An aspartate on a strand, met by both an arginine and a phenylalanine of the starting nanobody, is the most distinctive residue of this site on the DUF5104 domain-containing protein from Eubacteriales. Every structure here was predicted, and every verdict on binding was computed from those models rather than measured.

Target: MFSQNSKKDIEDINKQISSFFEFIDGDIQEYSGDCASSSENNNGNKRIELDGMYHISTSKNEYYLNFYMVYKADDVPSDIGLSKIEIATEQTVNRENFMWDTSENGIFVVRE

Starting nanobody: EVQLVESGGGLVQAGGSLRLSCVASGITYGIPNMAWYRQPPGNERDWVATIRFSLTVYADSVKGRFTVSRDNAKNTLYLQMNSLEPEDTATYYCWDYRRKIWGQGTLVTVSS

This is the structural model for those sequences.
């Protein structure tokens, strides 16, 4: 479930989901992933975040999927929930200047 | 509040080695997406290496000589620099992708 702070309507989310699946080419053959949590305390206000990255192999290409969610946010409860999913080809992720885009919440395809 | 503090810089002769550390404070666990940058005297800040979970990517100029690693128990990112050259002289910074924060930097000087 997306966070309240994402403020996306259902039509926008559906379009992003469609773009996500359209980007993936071939049949999924293998996937593996990892995730890490972090916790911080700011004057008694706790925030717990979860970052994850999955490698996905299809019959035609290799992809990395990144996700970010907020599990706890005492100061900003509207942040709680799934914030972002991003996907890129392995070739794109291996570029020397590659960075996941953290400017907006939603479901995104990272090209180039 | 999260802070990054680099250390381990100094003066070294060409061909030598140094190990830089970047300690993250203000969080309990989770610096999965980090990078090293460097700023040569009078120049812009250049990307050196990125670590995303277990995936590492290096700039061509340092590939084979520098190694990034992370100790999650200590919230510490490392940069092992071998076969140093005068062109490696710079202030080295660590960068947290999620939080968009820099450390203060640590100066590395490589003399010929």
């Amino acid at each position: 479930m997306f966070s309240q702070n994402s403020k996306k309507d259902i039509e926008d989310i559906n379009k992003q989901i469609s773009s996500f699946f359209e980007f993936i080419d071939g049949d999924i053959q293998e996937y593996s992933g990892d995730c890490a949590s972090s916790s911080e305390n700011n004057n008694g206000n706790k925030r717990i975040e979860l970052d994850g990255m999955y490698h996905i192999s299809t019959s035609k290409n290799e992809y990395y999927l990144n996700f970010y969610m907020v599990y706890k946010a005492d100061d900003v409860p509207s942040d709680i929930g799934l914030s972002k999913i991003e996907i890129a080809t392995e070739q794109t992720v291996n570029r020397e200047n590659f960075m996941w885009d953290t400017s907006e919440n939603g479901i995104f395809v990272v090209r180039e | 509040e999260v802070q990054l503090v680099e250390s381990g810089g100094g003066l070294v002769q060409a061909g030598g080695s140094l190990r830089l550390s970047c300690v993250a404070s203000g969080i309990t666990y989770g610096i999965p997406n980090m990078a090293w940058y460097r700023q040569p005297p009078g120049n812009e800040r250049d990307w050196v290496a990125t670590i995303r979970f277990s995936l590492t990517v290096y700039a061509d100029s340092v590939k084979g000589r520098f190694t990034v690693s992370r100790d999650n128990a200590k919230n510490t990112l490392y940069l092992q620099m071998n076969s140093l050259e005068p062109e490696d002289t710079a202030t080295y910074y660590c960068w947290d992708y999620r939080r968009k924060i820099w450390g203060q930097g640590t100066l590395v000087t490589v003399s010929s």

Numbering runs sequentially along each chain, with no antibody scheme. Swaps always refer to the binder, and each round was compared with the parent sequence, meaning the best design up to that point.

Round 1 combined I27→L in CDR1 with R98→T in CDR3. I27 grazed target S39 and E40, while R98 formed a salt bridge with that aspartate, target D51, and lay against target Y68. The pair was predicted to impair binding, and no reliable complex emerged. Threonine is short and neutral, so losing the salt bridge is a plausible cause, though I27→L may have contributed.

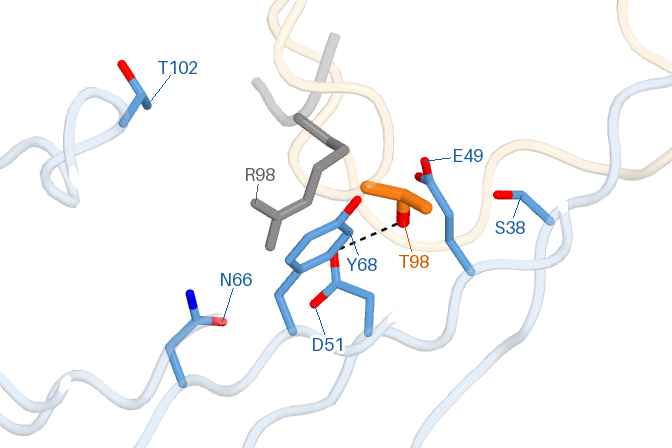
R98→T near target E49, D51 and Y68, with the old side chain gray, the new one orange and the target blue. Throughout, dashed lines are the polar contacts of just the one model drawn; the discussion ignores those that don't recur across predictions.

Round 2 tried T28→I and Y97→R. T28 shared a backbone hydrogen bond with target S39, and Y97 rested on target M99. The variant came out behind in the prediction, with no trustworthy placement. A charged arginine may be a poor substitute for an aromatic ring beside a methionine.

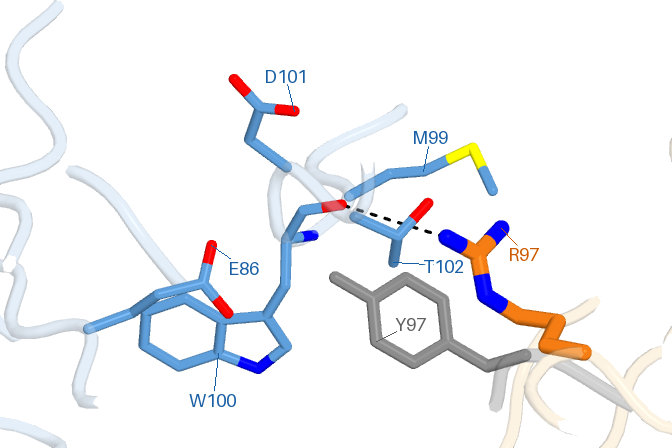
Y97→R beside target M99, W100 and T102.

Round 3 changed CDR2 with R52→M and F53→W. R52 touched target M53 and F98 and hydrogen-bonded to the latter's backbone, while F53 covered target D34 to A36 and D51 to M53. Predicted binding was about the same, so the parent sequence stayed. The methionine lost the hydrogen bond but reached target W100, and the tryptophan kept most of the patch. Binder R98 gained a salt bridge to target E49, while binder P32 left target A36. Gains and losses may have cancelled.

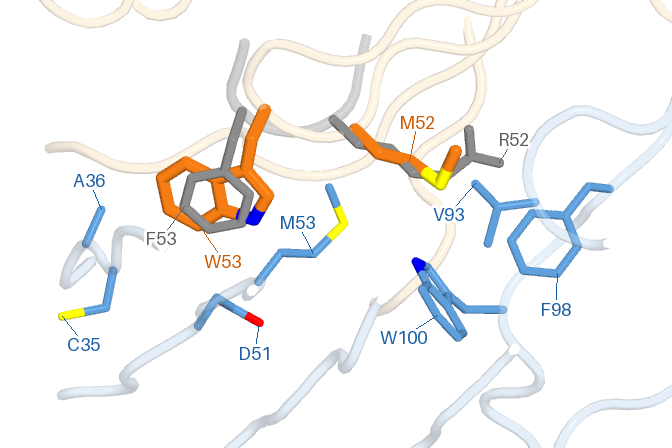
R52→M and F53→W among target A36, D51, M53, F98 and W100.

In round 4, Y29→N accompanied Y97→R. Y29 brushed target S37 to S39, and Y97 lay on target M99. These swaps were expected to hurt, and the binder could not be placed with confidence. Sharing Y97→R with round 2 cast suspicion on that swap without isolating it.

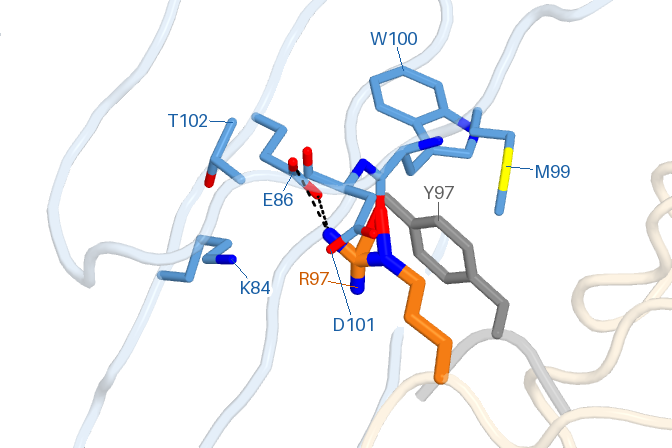
Y97→R with target E86, M99 and W100 nearby.

Round 5 paired P32→Q with F53→Y. Both original residues touched target A36, and F53 also spanned the neighbouring strand around target G52. The prediction put this variant behind and gave it no dependable binding position. Removing proline may have loosened CDR1, or the added hydroxyl may have fitted the patch poorly.

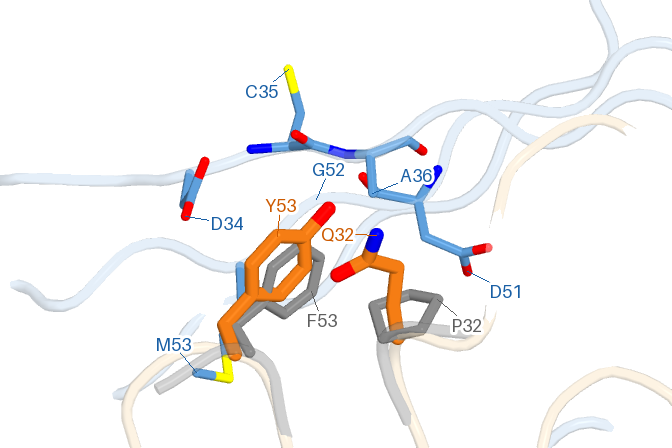
P32→Q and F53→Y overlaid on the parent's pose, near target C35, A36, D51 and G52.

Round 6 made Y97→R and R98→Y together, replacing the residues that met target M99 and target D51 and Y68, respectively. Binding was predicted to suffer, and the complex was uncertain. Charge was conserved, which suggests that an arginine one position over could not stand in for R98.

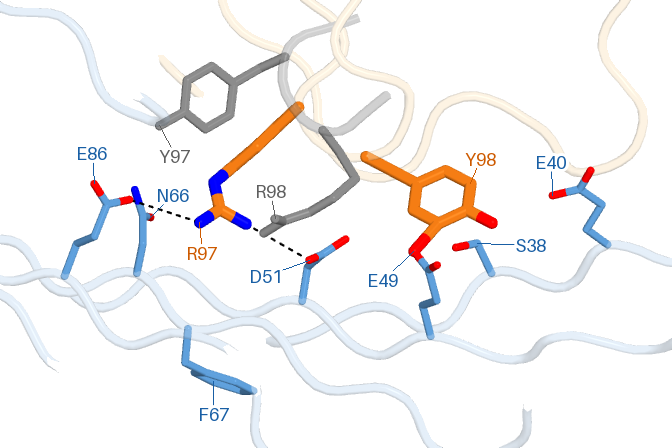
Y97→R and R98→Y near target E49, D51, N66 and E86.

Round 7 introduced R52→W and F53→K, where R52 had met target M53 and F98 and F53 had lain across the strands. This came out behind in the prediction, without a credible docking. Lysine lacks the flat face that phenylalanine and tryptophan offer, and the bulk added at 52 may have compounded that.

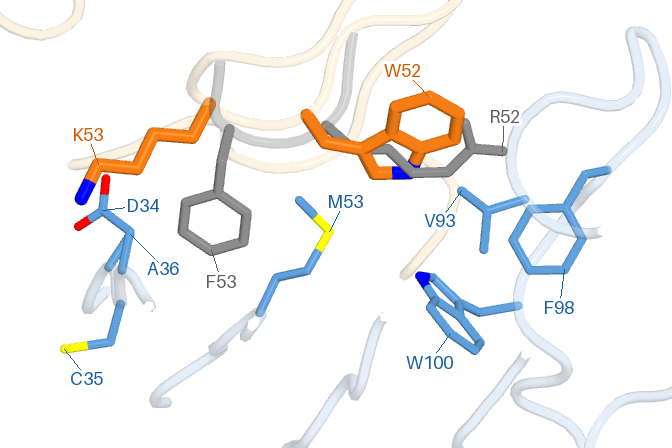
R52→W and F53→K overlaid on the parent's pose, near target D34, A36, M53 and F98.

Round 8 used Y97→K and R98→Y, again changing the partners of target M99 and D51. It was expected to hurt, and no convincing complex formed in the model. Lysine at 97 apparently made up for the missing R98 no better than arginine had.

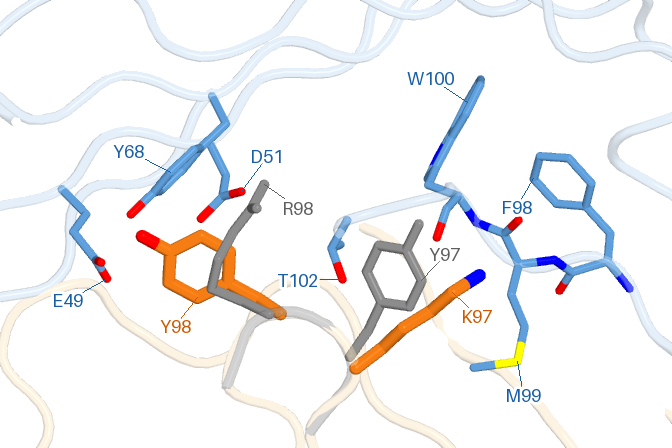
Y97→K and R98→Y overlaid on the parent's pose, near target D51, Y68 and M99.

Round 9 tested L55→M and R99→W. L55 leaned on target Y64, while R99 hydrogen-bonded to target S38 and made a salt bridge with target E49. The swaps were predicted to impair binding and left the placement unresolved. R99→W was the more drastic change, removing a positive charge from an acidic surface, but neither was tried alone.

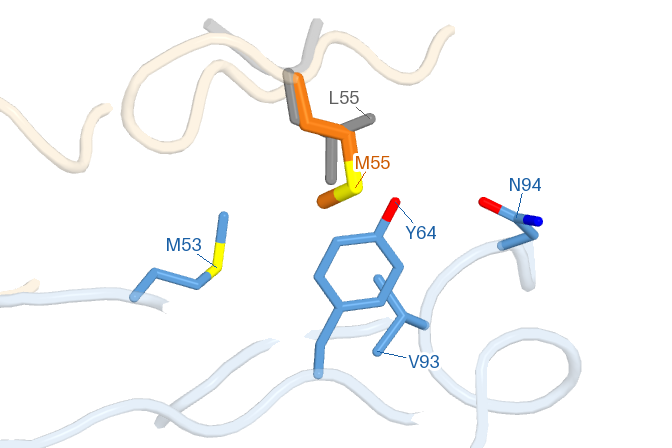
L55→M near target M53, Y64 and V93.

Round 10 brought V57→L and R98→P. V57 skimmed target N94 and R95, and R98 was paired with target D51. The variant fell behind in the prediction, with no reliable pose. Proline cannot make the salt bridge and may also have distorted CDR3.

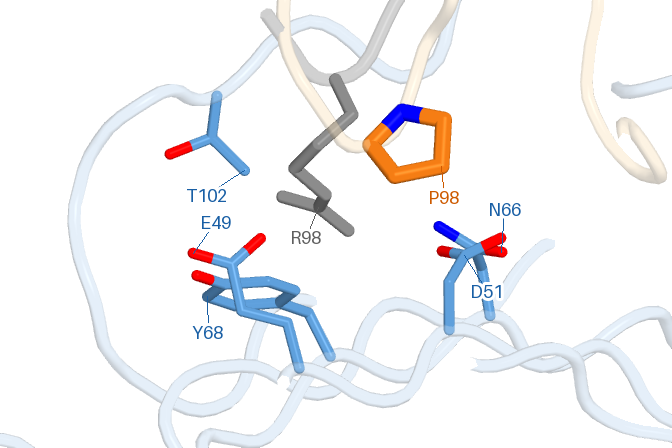
R98→P near target E49, D51 and Y68.

Round 11 combined G30→S and V57→N. G30 made slight contact with target S37 and S38, as V57 did with target N94 and R95. The pair was predicted to improve binding and became the parent sequence. N57 hydrogen-bonded to the backbone of target N94 and R95, which valine's side chain cannot do. S30 still touched only lightly, but binder Y29 settled against target S37 and S39. Either region could have supplied the gain.

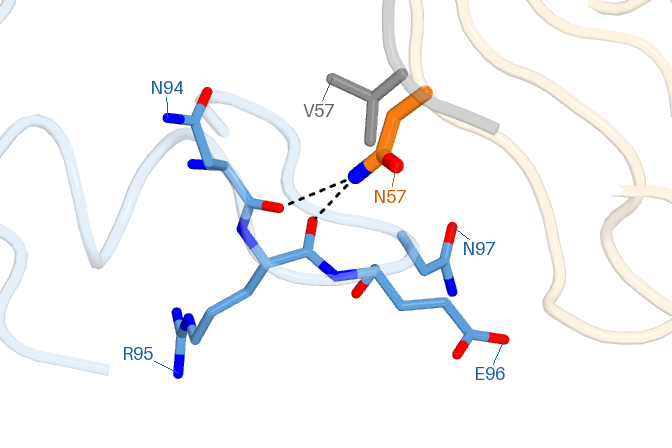
V57→N beside target N94, R95 and E96.

Round 12 tried Y29→G and Y58→Q. Y29 now lay along target S37 to S39, while Y58 just reached target E96. This variant came out ahead in the prediction, and both swaps were carried forward. G29 kept only faint contact and Q58 had no steady partner, but binder S30 gained a backbone hydrogen bond with target S37. Glycine's flexibility may have let CDR1 align with the target strand.

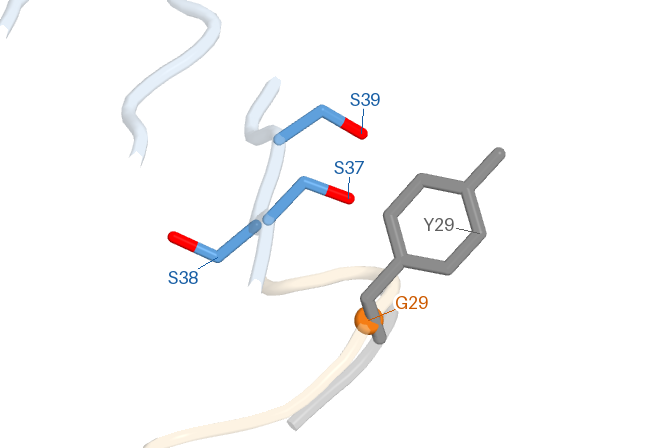
Y29→G alongside target S37, S38 and S39.

Round 13 made G26→S and S30→N. G26 sat at the fringe of target S39 and E40, and S30 held the backbone bond to target S37. The swaps were expected to make little difference and were not kept. Contacts at both positions stayed the same, as might be expected when a bond runs through the main chain.

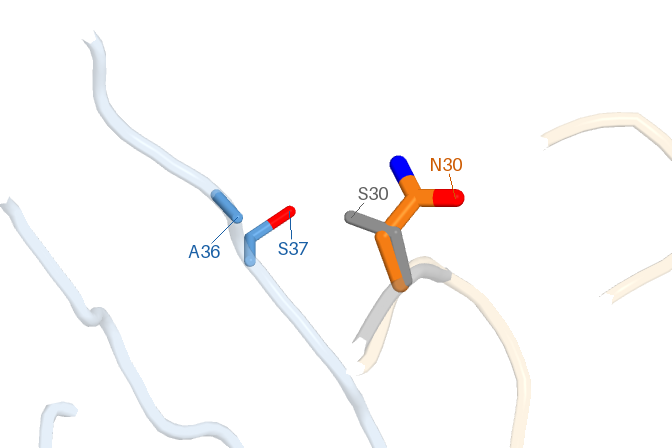
S30→N next to target A36 and S37.

Round 14 paired S30→R with N33→F. S30 was bonded to the backbone of target S37, and N33 only grazed target N66. The swaps were expected to help, and this became the parent sequence. R30 kept the backbone bond, lay over target A36, hydrogen-bonded to the backbone of target C35 and formed a salt bridge with target D34. F33 rested against target W100 and T102.

Elsewhere, binder R52 gained target N66 and a salt bridge with target E86, and binder W47 shifted from target E96 to M99. Binder I27 and Y97 lost their contacts with target S38 and M99, respectively. Better charge pairing probably mattered, though the credit cannot be divided between the swaps.

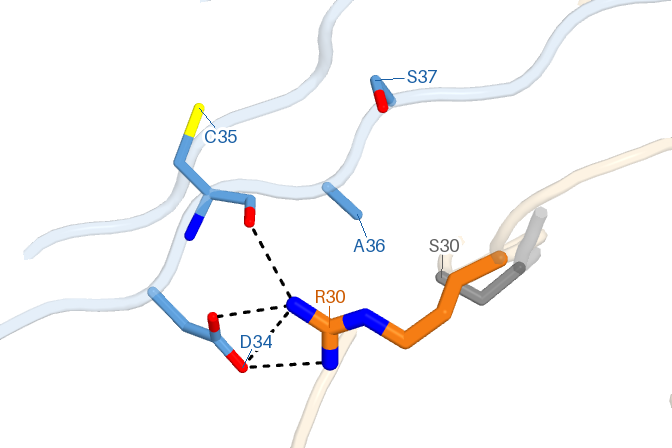
S30→R along target D34, C35, A36 and S37.

Round 15 tested T28→Y and R98→I. T28 had its backbone bond to target S39, and R98 met target D51 and Y68. The prediction placed the variant behind, and the binder adopted a different pose. Y28 bonded to the backbone of target S37 instead, and I98 touched target D51, M53 and N66 with no salt bridge. Nonpolar contact seemingly did not replace the charge pair.

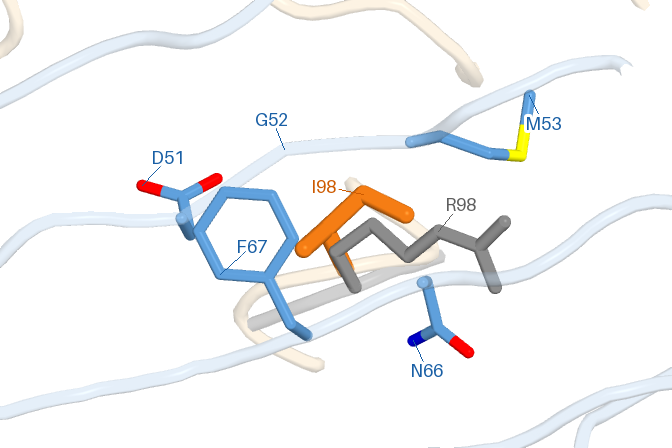
R98→I near target D51, M53 and N66, with the old binder overlaid on the new pose.

Round 16 tried T28→I, at the backbone link to target S39, and F33→L, at the contact with target W100 and T102. Predicted binding was essentially unchanged, and the parent sequence was retained. I28 kept the backbone bond, while L33 made only light contact. That hints that the ring at 33 was dispensable, and that Y97→R was the larger problem in round 2.

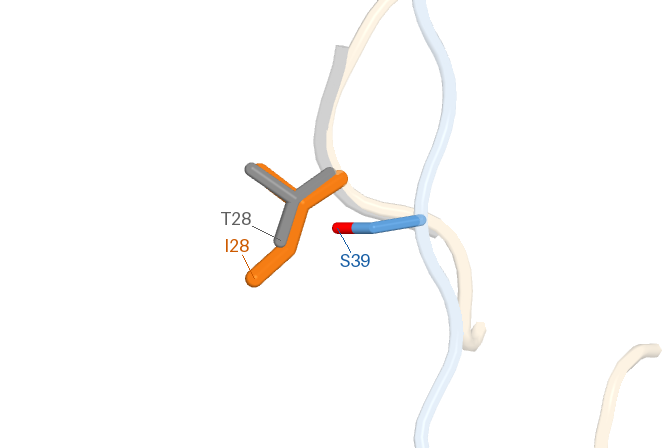
T28→I beside target S39.

Round 17 combined T28→N and G29→S. T28 was bonded to target S39, and G29 lightly touched target S37 and S38. These swaps were predicted to impair binding severely. S29 hydrogen-bonded to the backbone of target S37 and touched S38, but N28 lost steady contact and binder R30 lost its own backbone bond to target S37. The new side-chain bond appears to have been poor compensation for the main-chain pairing.

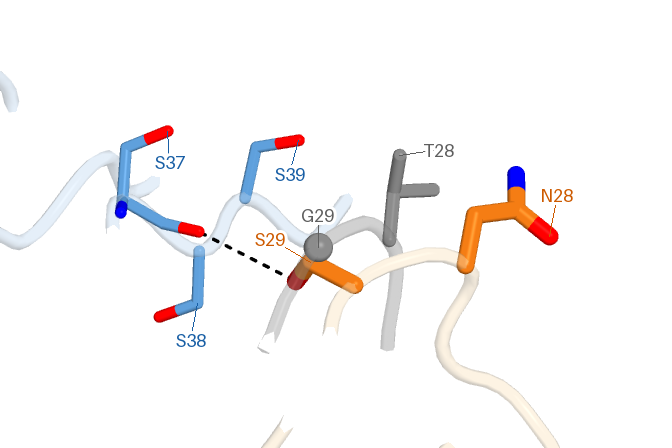
T28→N and G29→S along target S37, S38 and S39.

Round 18 introduced F33→P and N57→R. F33 lay against target W100 and T102, and N57 by then hydrogen-bonded to the backbone of target V93. The variant came out far behind in the prediction and could not be docked with confidence. Since leucine had been tolerated at 33, losing the ring seems an insufficient explanation. Proline may have bent the backbone, or arginine may have been too long for position 57.

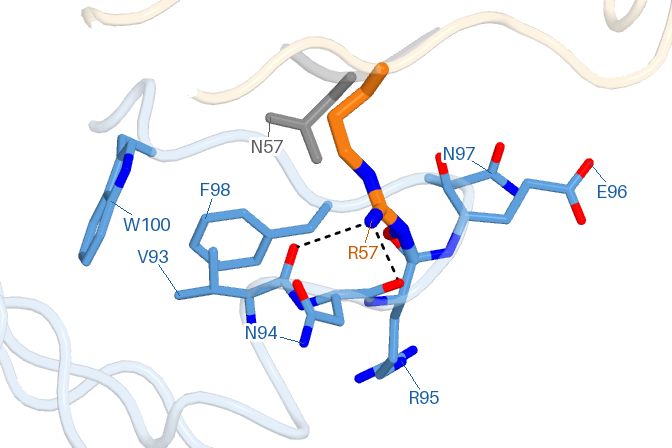
N57→R near target V93, N94, R95 and F98.

Round 19 made T28→Q and R52→T. T28 paired with the backbone of target S39, while R52 touched target M53, N66 and W100 and formed a salt bridge with target E86. This was expected to hurt and was not adopted. Q28 kept the backbone bond, but T52 retained only target M53. New contacts from binder I27 to target S38 and binder R98 to target N66 evidently fell short. Given the tolerance of methionine in round 3, lost reach may have mattered as much as lost charge.

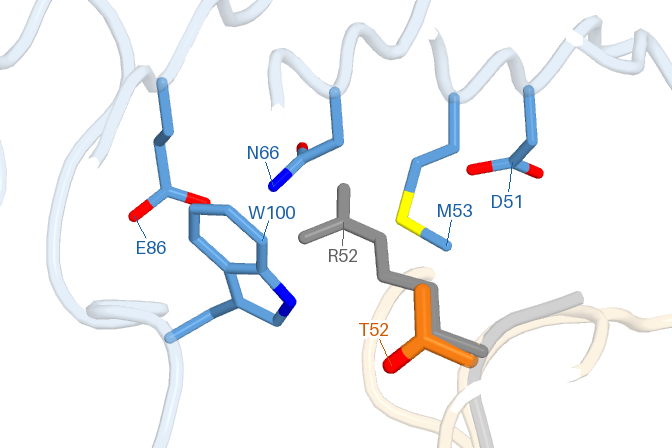
R52→T among target M53, N66, E86 and W100.

The best design was the one from round 14, carrying Y29→G, G30→R, N33→F, V57→N and Y58→Q. It came out far ahead of the start in the prediction, with a confidently modelled interface.

Final nanobody: EVQLVESGGGLVQAGGSLRLSCVASGITGRIPFMAWYRQPPGNERDWVATIRFSLTNQADSVKGRFTVSRDNAKNTLYLQMNSLEPEDTATYYCWDYRRKIWGQGTLVTVSS

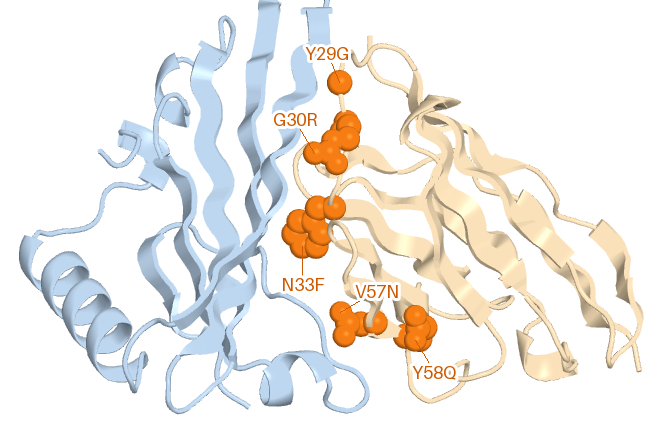
The final complex, with the target pale blue, the binder pale orange and side chains that differ from the start as orange spheres.

The predictions favor a binder that meets this target's acidic residues with well-placed arginines: R30 for target D34, R52 for E86, R98 for D51, and R99 for E40 and E49. They also favor CDR1 backbone pairing from positions 28 and 30 to target S39 and S37, with glycine between them and some latitude in the side chain at 28. Binder position 53 appears to need a flat aromatic such as phenylalanine or tryptophan, 57 suits an asparagine that can bond to the target backbone, and 33 accepts phenylalanine or leucine near target W100.

The changes to avoid, on these models, are replacing R98 or R99, putting a positive charge at 97, shortening 52, introducing proline at 33 or 98, and disturbing the CDR1 backbone pairing. All swaps were made in pairs, so each single-position preference remains an inference.